Substitutions in a minibinder against a PadR family regulator

The starting design is a 63-residue minibinder that sits against a PadR family transcriptional regulator from Terriglobia, mainly through its first helix and the following loop. All structures and effects on binding described here are inferred by computation, and none has been measured.

Target sequence: MPKPKPTDPSEYLPLPPLAFHILLCLGEGERHGYALKREIVKRTEGRLNPGAGSLYGTIQKLLEQGLIEESGERPDPHLDDERRRYFRMSELGLEVAQAEAARMRALVELSETRFGLGEPA

Starting binder sequence: PPPEAAGMSPEAREAYLAERERQRKMQEAKSLMDQVEEKFPDFDQPANKSPDDLMAKLKALLQ

Folding the sequences together gives this model.
């Protein structure tokens, strides 16, 4: 029997960058994987450009963790009669995304003082 | 048996070897998906239920 999944969001941190970007996209609604890729590439100005395999692995991990869920399917013209997989963020996924954002905010605040960002050296 | 499996119970070794095979199949699927994406830039995540069905579909797309 698999063990119960952690309910404490901090147990999932830190998130890999691609995982966090997926949750960001899904915070605005359900997406299929190609839409996730396009949005992430645009948002990061190409700095994060996941291949289909990397995206697949990250989506599978997020599904296993219960941070995202499949929400439905629609026809996929490139896979014959297969449907596109749509995903949504779960309630735990939202909590984890919020915790990760808080973790990053703390690091940004420290970095601003440590490295003099936006202040005189 | 592989050296990293030394000292395992039979049940633990079987689970270890099964996980190694799962990882190998996962890596092969990722590679095929990258190749399919080269041919179809808007390729999306397939809804296949089994690893073998997924691999067969990916290989068919590459023909």
């Amino acid at each position: 029997m698999p063990k119960p999944k952690p309910t404490d969001p901090s147990e999932y941190l830190p998130l890999p960058p691609l995982a966090f970007h997926i949750l960001l996209c899904l915070g605005e609604g359900e997406r299929h994987g190609y839409a996730l890729k396009r949005e992430i590439v645009k948002r990061t100005e190409g700095r994060l450009n996941p291949g289909a395999g990397s995206l697949y692995g990250t989506i599978q991990k997020l599904l296993e963790q219960g941070l995202i869920e499949e929400s439905g399917e629609r026809p996929d013209p490139h896979l014959d009669d297969e449907r596109r997989r749509y995903f949504r963020m779960s309630e735990l996924g939202l909590e984890v995304a919020q915790a990760e954002a808080a973790r990053m905010r703390a690091l940004v605040e420290l970095s601003e003082t440590r490295f003099g960002l936006g202040e005189p050296a | 048996p592989p050296p990293e499996a030394a000292g395992m119970s039979p049940e633990a070794r079987e689970a270890y070897l099964a996980e190694r095979e799962r990882q190998r199949k996962m890596q092969e699927a990722k590679s095929l998906m990258d190749q399919v994406e080269e041919k179809f830039p808007d390729f999306d995540q397939p809804a296949n239920k089994s690893p073998d069905d997924l691999m067969a579909k990916l290989k068919a797309l590459l023909q």

On the binder's first helix, Met26, Lys30 and Met33 cover a patch formed by target Ala52, Gly53 and Tyr56. Binder Asp34 and Glu37 hydrogen-bond to the backbone there, and Glu37 forms a salt bridge with target Lys37. In the binder's loop, Asp42 meets target Tyr34 and His78, Asp44 engages target His32, Gly33, Tyr34 and Arg84, and Gln45 rests on target Tyr56 and Ile59. From the second helix, Lys57 pairs with target Glu82.

Substitutions always refer to the binder. Each variant is made from, and compared with, the best design so far, called the baseline, and its substitutions are kept only where stated.

1. Lys30Thr/Pro46Asp is predicted to be strongly deleterious. In the baseline, Lys30 lies against target Gly53 and Pro46 grazes target Arg85, whereas the variant has no reliable placement. A β-branched threonine may weaken the helix, and losing proline may loosen the loop, but the effects cannot be separated.

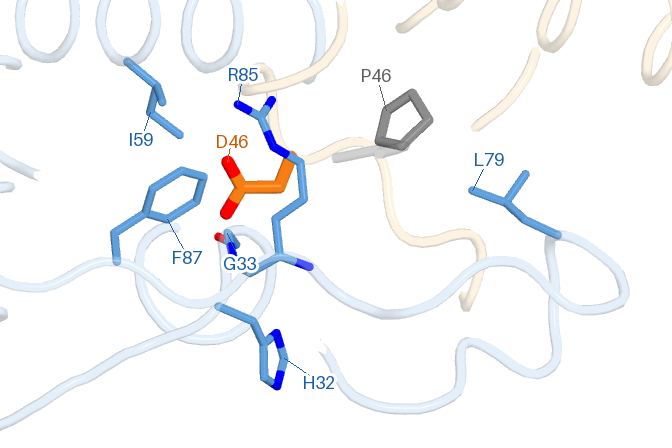
Pro46Asp overlaid on the baseline pose near target Ile59, Arg85 and Phe87, with the old side chain gray, the new one orange and target residues blue. These views use one predicted model apiece and draw its polar contacts as dashes; the text counts only contacts that most of the models share.

2. Met55Ile/Lys57Arg outperforms the starting design in silico and becomes the baseline. Neither methionine nor isoleucine at binder position 55 holds a contact with the target, and Arg57 gives up the salt bridge that lysine makes with target Glu82. These contacts do not explain the gain.

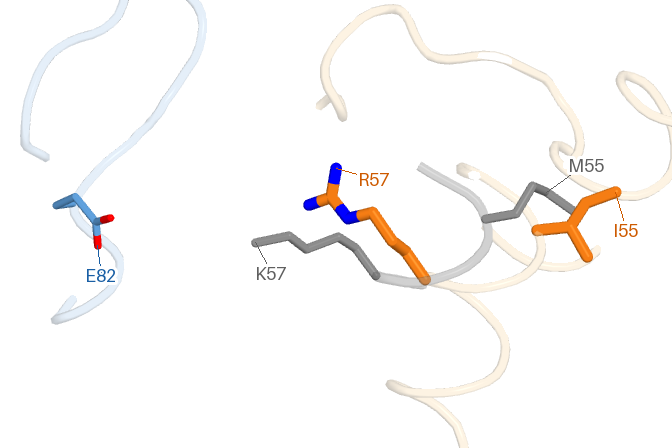
Met55Ile/Lys57Arg, shown with target Glu82.

3. With Lys30Thr/Pro41Ser, the modelled interface deteriorates sharply. Lys30 again leaves its place over target Gly53, while Pro41 has only a glancing contact with target Tyr34 to lose. No dependable complex emerges. Threonine at position 30 is a suspect, though it again arrives alongside the loss of a proline.

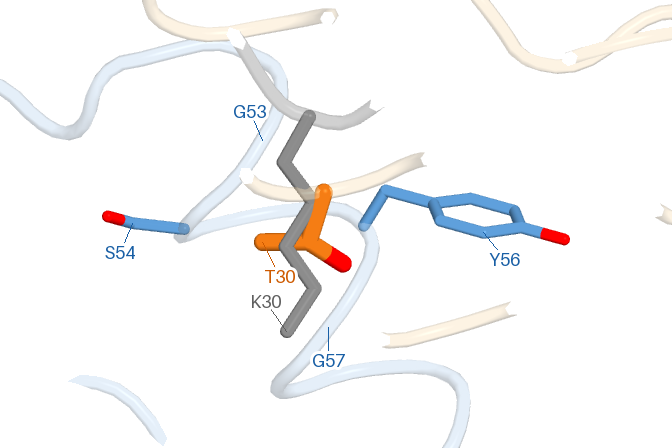
Lys30Thr beside target Gly53, Ser54, Tyr56 and Gly57.

4. Leu54Met is predicted to impair binding. Methionine settles against target Tyr56, which leucine only brushes, but binder Gln45 loses its baseline contact with target Leu55. The longer side chain may gain its packing at the expense of the loop's fit.

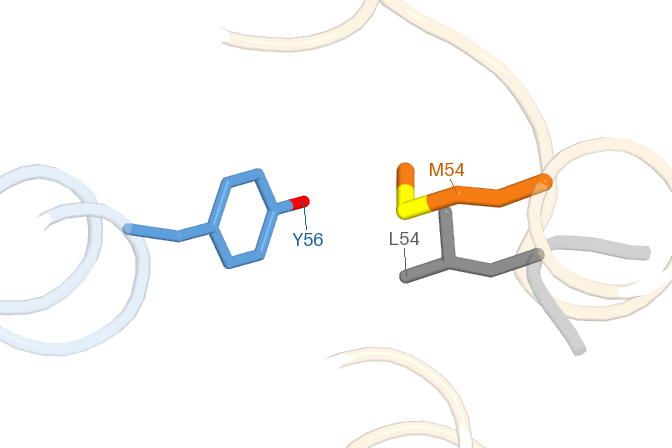
Leu54Met next to target Tyr56.

5. Asp44Val/Pro46Trp underperforms by a wide margin in silico and cannot be placed with confidence. Valine's side chain cannot reproduce the hydrogen bonds from Asp44 to target His32, Gly33 and Tyr34, or its salt bridge with target Arg84. Tryptophan may also be too large to replace Pro46, which in this baseline rests on target Tyr56 and bonds through its backbone to target Arg85.

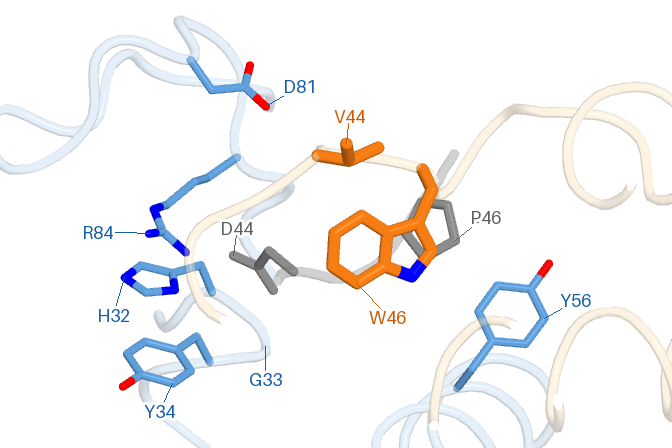
Asp44Val/Pro46Trp overlaid on the baseline pose, with target His32, Tyr34, Tyr56 and Arg84.

6. Glu37Tyr/Ala47Trp is predicted to impair binding severely, and no convincing pose is found. Tyrosine removes the carboxylate that links binder position 37 to target Lys37 and the backbone of target Ala52. Tryptophan adds bulk where alanine just reaches target Arg85. Lost charge pairing and crowding are both plausible causes.

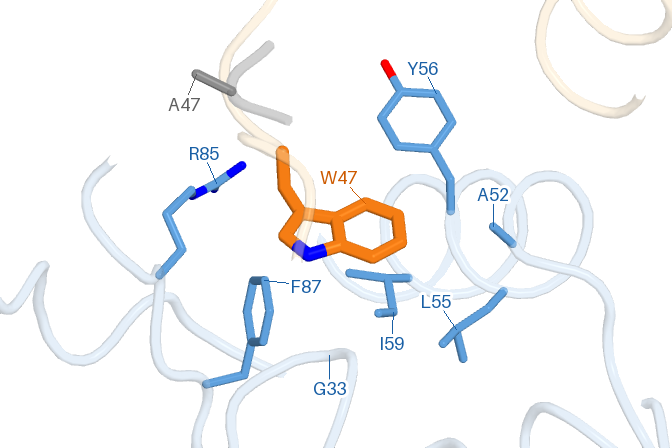
Ala47Trp among target Leu55, Tyr56, Ile59, Arg85 and Phe87.

7. For Pro41Leu/Ala47Leu, the predicted effect is highly deleterious. The original residues only skim target Tyr34 and Arg85, respectively, so lost contacts hardly account for the variant's uncertain placement. The loop may depend on compact residues here to keep its shape.

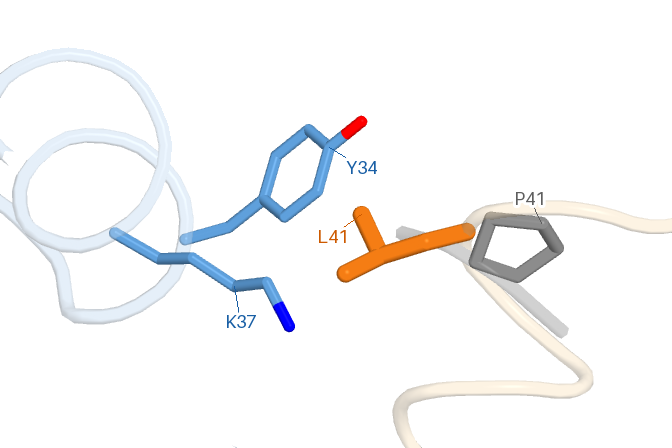
Pro41Leu overlaid on the baseline pose near target Tyr34 and Lys37.

8. Pro46Glu/Ala47Gln markedly underperforms the baseline in silico. Glu46 trades proline's contacts with target Tyr56 and Arg85 for target Gly33 and Tyr34, and Gln47 makes only marginal contacts. The binder shifts, picking up target Gln60 and Phe87 while its Met33 leaves target Gly53 and its Phe43 leaves target Ala52. Proline's rigidity may help hold the loop in register.

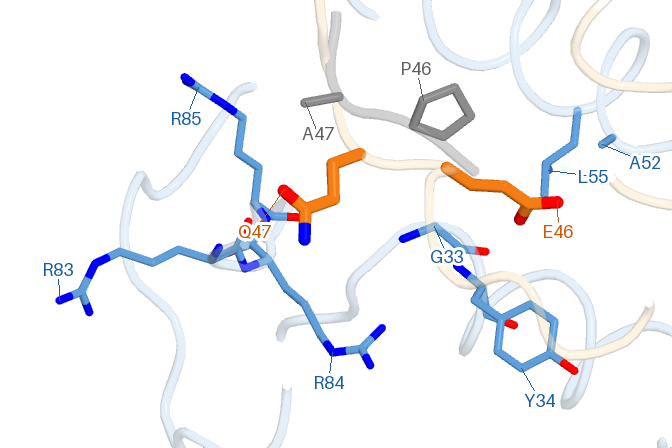
Pro46Glu/Ala47Gln with the earlier binder overlaid on the new pose, near target Gly33, Tyr34, Arg83 and Arg85.

9. Lys30Met/Gln45Tyr makes the modelled interface deteriorate substantially. Met30 still covers target Gly53. Tyr45 keeps glutamine's packing against target Leu55, Tyr56 and Ile59, reaches target Gly33, and adds hydrogen bonds to the target backbone. However, binder Met33, Phe43 and Asp44 all lose packing, so the ring may be displacing its neighbors. The missing lysine charge could also matter.

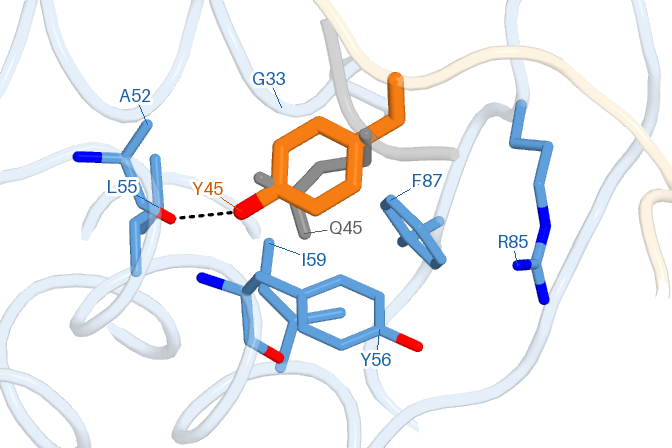
Gln45Tyr among target Gly33, Ala52, Leu55, Tyr56 and Ile59.

10. Asn48Asp is predicted to be beneficial and is carried forward. Asparagine's hydrogen bond to target Gln60 disappears, and aspartate finds no lasting partner. Elsewhere, binder Leu54 closes onto target Tyr56, while binder Asp42 comes near the similarly charged target Asp80. The benefit appears indirect, perhaps arising from how the loop and second helix settle.

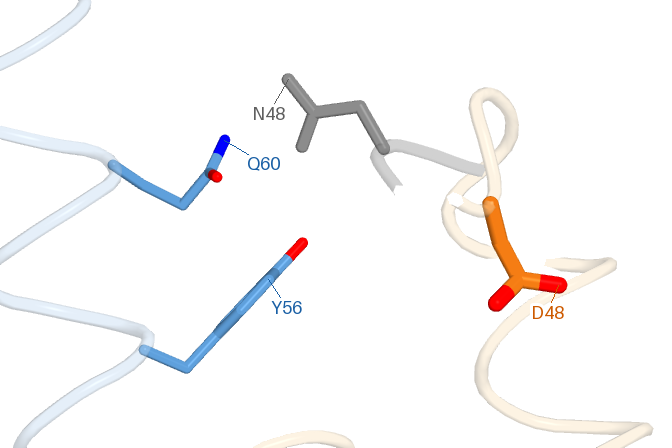
Asn48Asp with target Tyr56 and Gln60.

11. With Asp42Ala/Arg57Lys, the modelled interface improves, giving a new baseline. Ala42 stays against target Tyr34, removes the negative charge near target Asp80, and bonds through its backbone to target Arg84. The restored Lys57 has no stable contact, so relief of repulsion is the likelier explanation, although it is not isolated. Hydrogen bonds also rearrange: binder Asp44 moves from target His32 and Gly33 to the backbone of target Arg85, binder Gln45 reaches the backbone of target Ala52, and the backbone of binder Asp48 engages target Tyr56. Binder Met26 leaves that tyrosine.

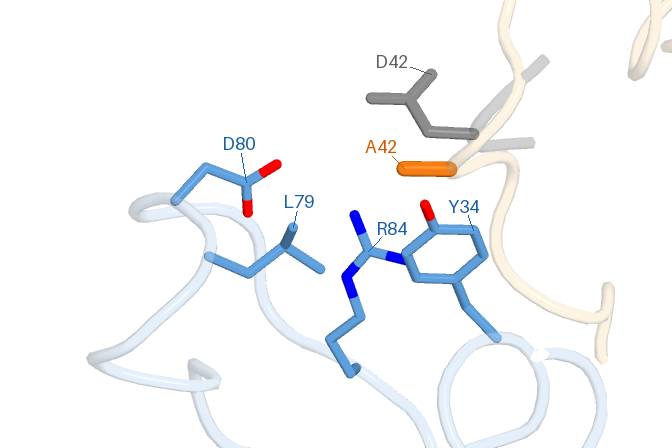
Asp42Ala near target Tyr34, Leu79, Asp80 and Arg84.

12. Asp44Trp is predicted to be very deleterious. Tryptophan lies across target Gly33, Tyr34, Ala52 and Leu55, abandoning aspartate's contacts with target Arg84 and Arg85. Binder Gln45 loses its bonds to the target backbone and its packing against Leu55, suggesting that the indole intrudes on its site. A new salt bridge from binder Lys49 to target Glu70 does not compensate.

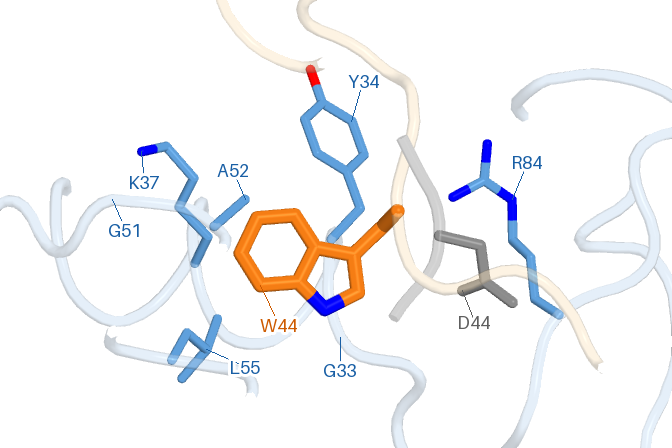
Asp44Trp with target Gly33, Tyr34, Ala52, Leu55 and Arg84.

13. Glu37Ala/Gln45Lys underperforms heavily in silico, leaving no trustworthy pose. Alanine cannot pair with target Lys37 or reach the backbone of target Ala52 as glutamate does. Lysine brings a charge to the site by target Leu55 and Ile59, where burying it is probably costlier than burying glutamine's hydrogen-bonded amide.

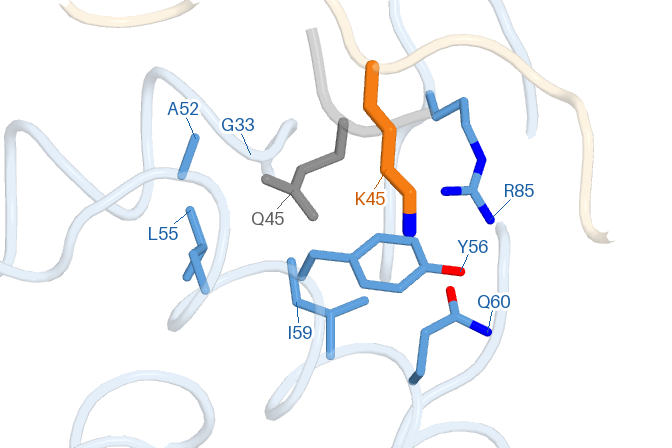
Gln45Lys overlaid on the baseline pose among target Ala52, Leu55, Tyr56 and Ile59.

14. Ala42Asp/Gln45Pro is predicted to impair binding greatly. Asp42 keeps target Tyr34 but loses the bond to target Arg84, and Pro45, lacking a side-chain amide, retains only packing against target Tyr56. The pose moves, with binder Asp44 returning to target His32 and Gly33, and binder Pro46 releasing target Tyr56 and Arg85. Consecutive prolines may force an unsuitable loop shape.

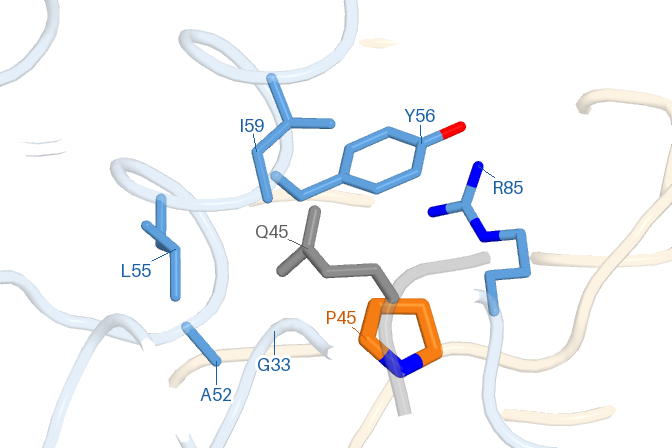
Gln45Pro near target Ala52, Leu55, Tyr56 and Ile59.

15. Under Asp44Asn, the modelled interface deteriorates drastically, and the binder is no longer reliably docked. Asp44 lies against target Arg84 and hydrogen-bonds to the backbone of target Arg85. Asparagine is almost the same size but is neutral and replaces an acceptor oxygen with a donor group. Together with the tryptophan and valine variants, this points to a need for the carboxylate itself.

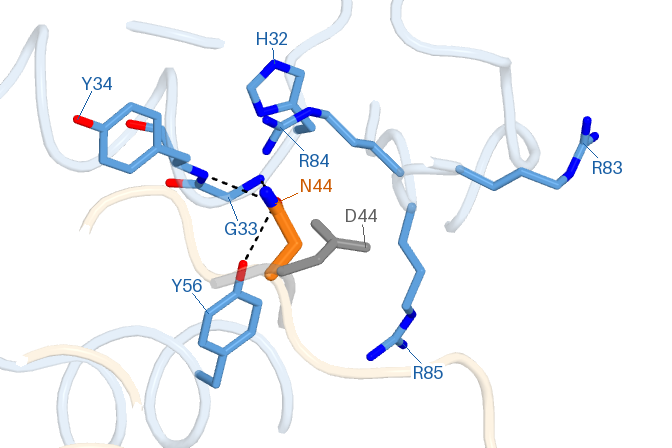
Asp44Asn with target His32, Tyr34, Arg84 and Arg85.

16. Gln45Glu/Ala47Thr is predicted to be strongly deleterious. Thr47 keeps alanine's contact with target Arg85. Glu45 still touches target Tyr56 and Ile59 and adds Arg85 and Phe87, but loses the bonds to the target backbone at Ala52 and Tyr56. The binder shifts, and its Asp44 and Asp48 lose hydrogen bonds too. Glutamate cannot donate as glutamine does, which may explain the result.

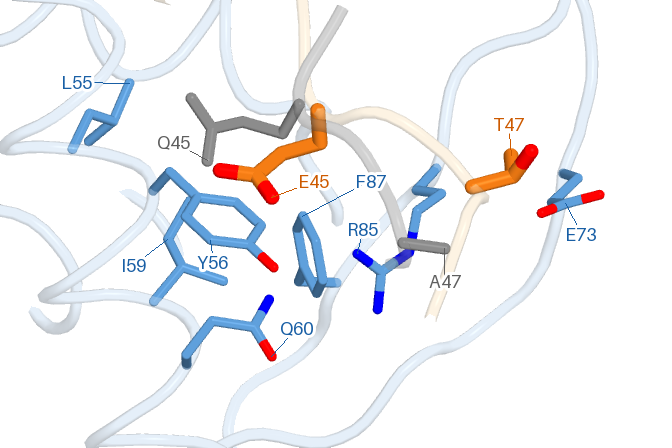
Gln45Glu/Ala47Thr beside target Tyr56, Ile59, Arg85 and Phe87.

17. Glu37Gly/Gln45Tyr underperforms severely in silico, with no credible bound arrangement. Glycine removes the salt bridge to target Lys37 and may destabilize the helix. Tyrosine replaces the amide bonded to target Ala52 and Tyr56 with the same bulky ring as in variant 9. Either substitution could be responsible.

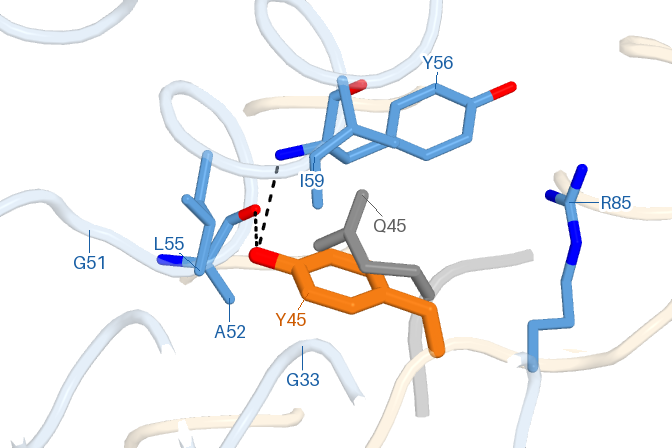
Gln45Tyr near target Gly51, Ala52, Leu55, Tyr56 and Ile59.

18. Lys30Thr/Ala42Asp is predicted to impair binding substantially. Thr30 still meets target Gly53, and Asp42 keeps target Tyr34 and Arg84, but its charge now sits near target Glu82. Binder Asp44 swings from target Arg85 back toward His32, Gly33 and Tyr34. Repulsion at position 42 would fit variants 11 and 14, though every variant carrying Thr30 also fares poorly.

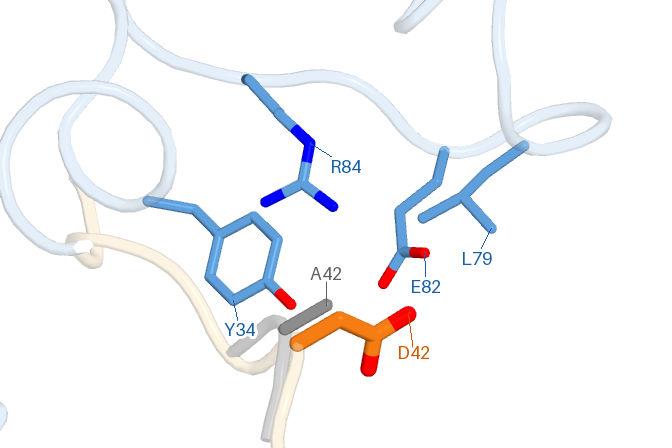
Ala42Asp with target Tyr34, Leu79, Glu82 and Arg84.

19. With Glu37Val/Ala42Val, the modelled interface deteriorates sharply and the pose becomes uncertain. Val37 has neither the reach nor the charge to replace glutamate at target Lys37 and Ala52. Val42 may crowd the spot where alanine meets target Tyr34 and Arg84, but the individual contributions remain unresolved.

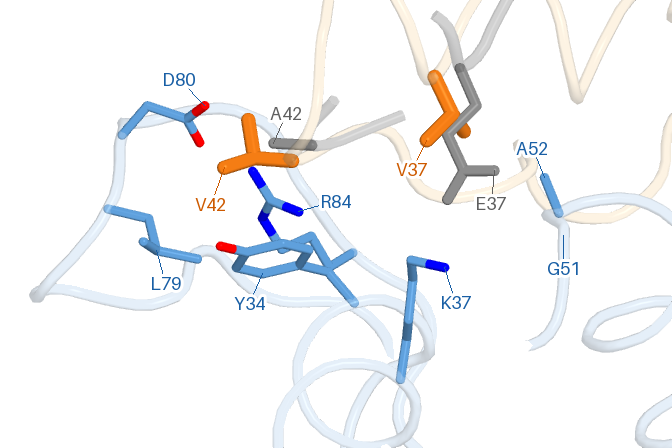
Glu37Val/Ala42Val near target Tyr34, Lys37, Ala52 and Arg84.

The best design overall is variant 11, which far outperforms the starting design in silico and has a confidently predicted interface. It carries Asp42Ala/Asn48Asp/Met55Ile, with position 57 back to its original lysine.

Final binder sequence: PPPEAAGMSPEAREAYLAERERQRKMQEAKSLMDQVEEKFPAFDQPADKSPDDLIAKLKALLQ

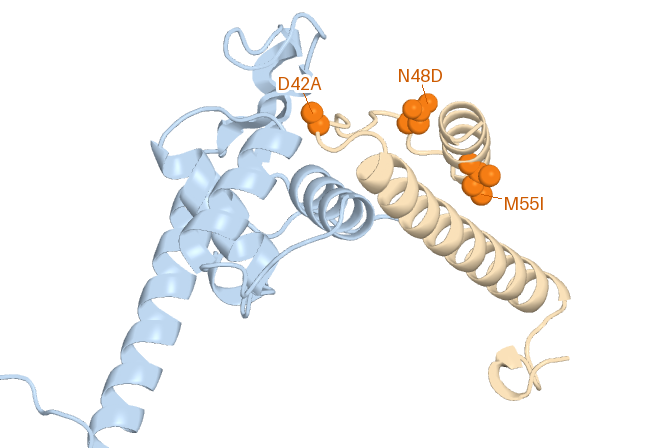
The final complex, with the target pale blue, the binder pale orange and the side chains that differ from the start as orange spheres.

The predictions favor a binder that lays a helix over target Ala52 and Gly53 and fits a loop between target Tyr34, Tyr56, Arg84 and Arg85. On the binder's helix, Lys30 and Met33 supply long side chains for packing, while Asp34 and Glu37 offer carboxylates to the target backbone, with Glu37 also pairing with target Lys37. Support here is indirect, since binder Met33 and Asp34 are never varied, and Lys30 and Glu37 change only alongside other residues.

In the binder's loop, the clearest predicted preference is for aspartate at 44, where even asparagine is strongly disfavored. Position 45 is best served by glutamine, whose neutral amide bonds to the target backbone while its chain packs against target Leu55, Tyr56 and Ile59. The models also favor a small, uncharged residue at 42, aspartate at 48, and retention of Pro41, Pro46 and Ala47. On the second helix, leucine is preferred to methionine at 54, beside target Tyr56.

The predictions argue against negative charge near target Asp80 and Glu82, bulky replacements in the loop, threonine at binder position 30, and loss of the acid at binder position 37. Added contacts deserve caution whenever they disturb the fit of binder Asp44 and Gln45.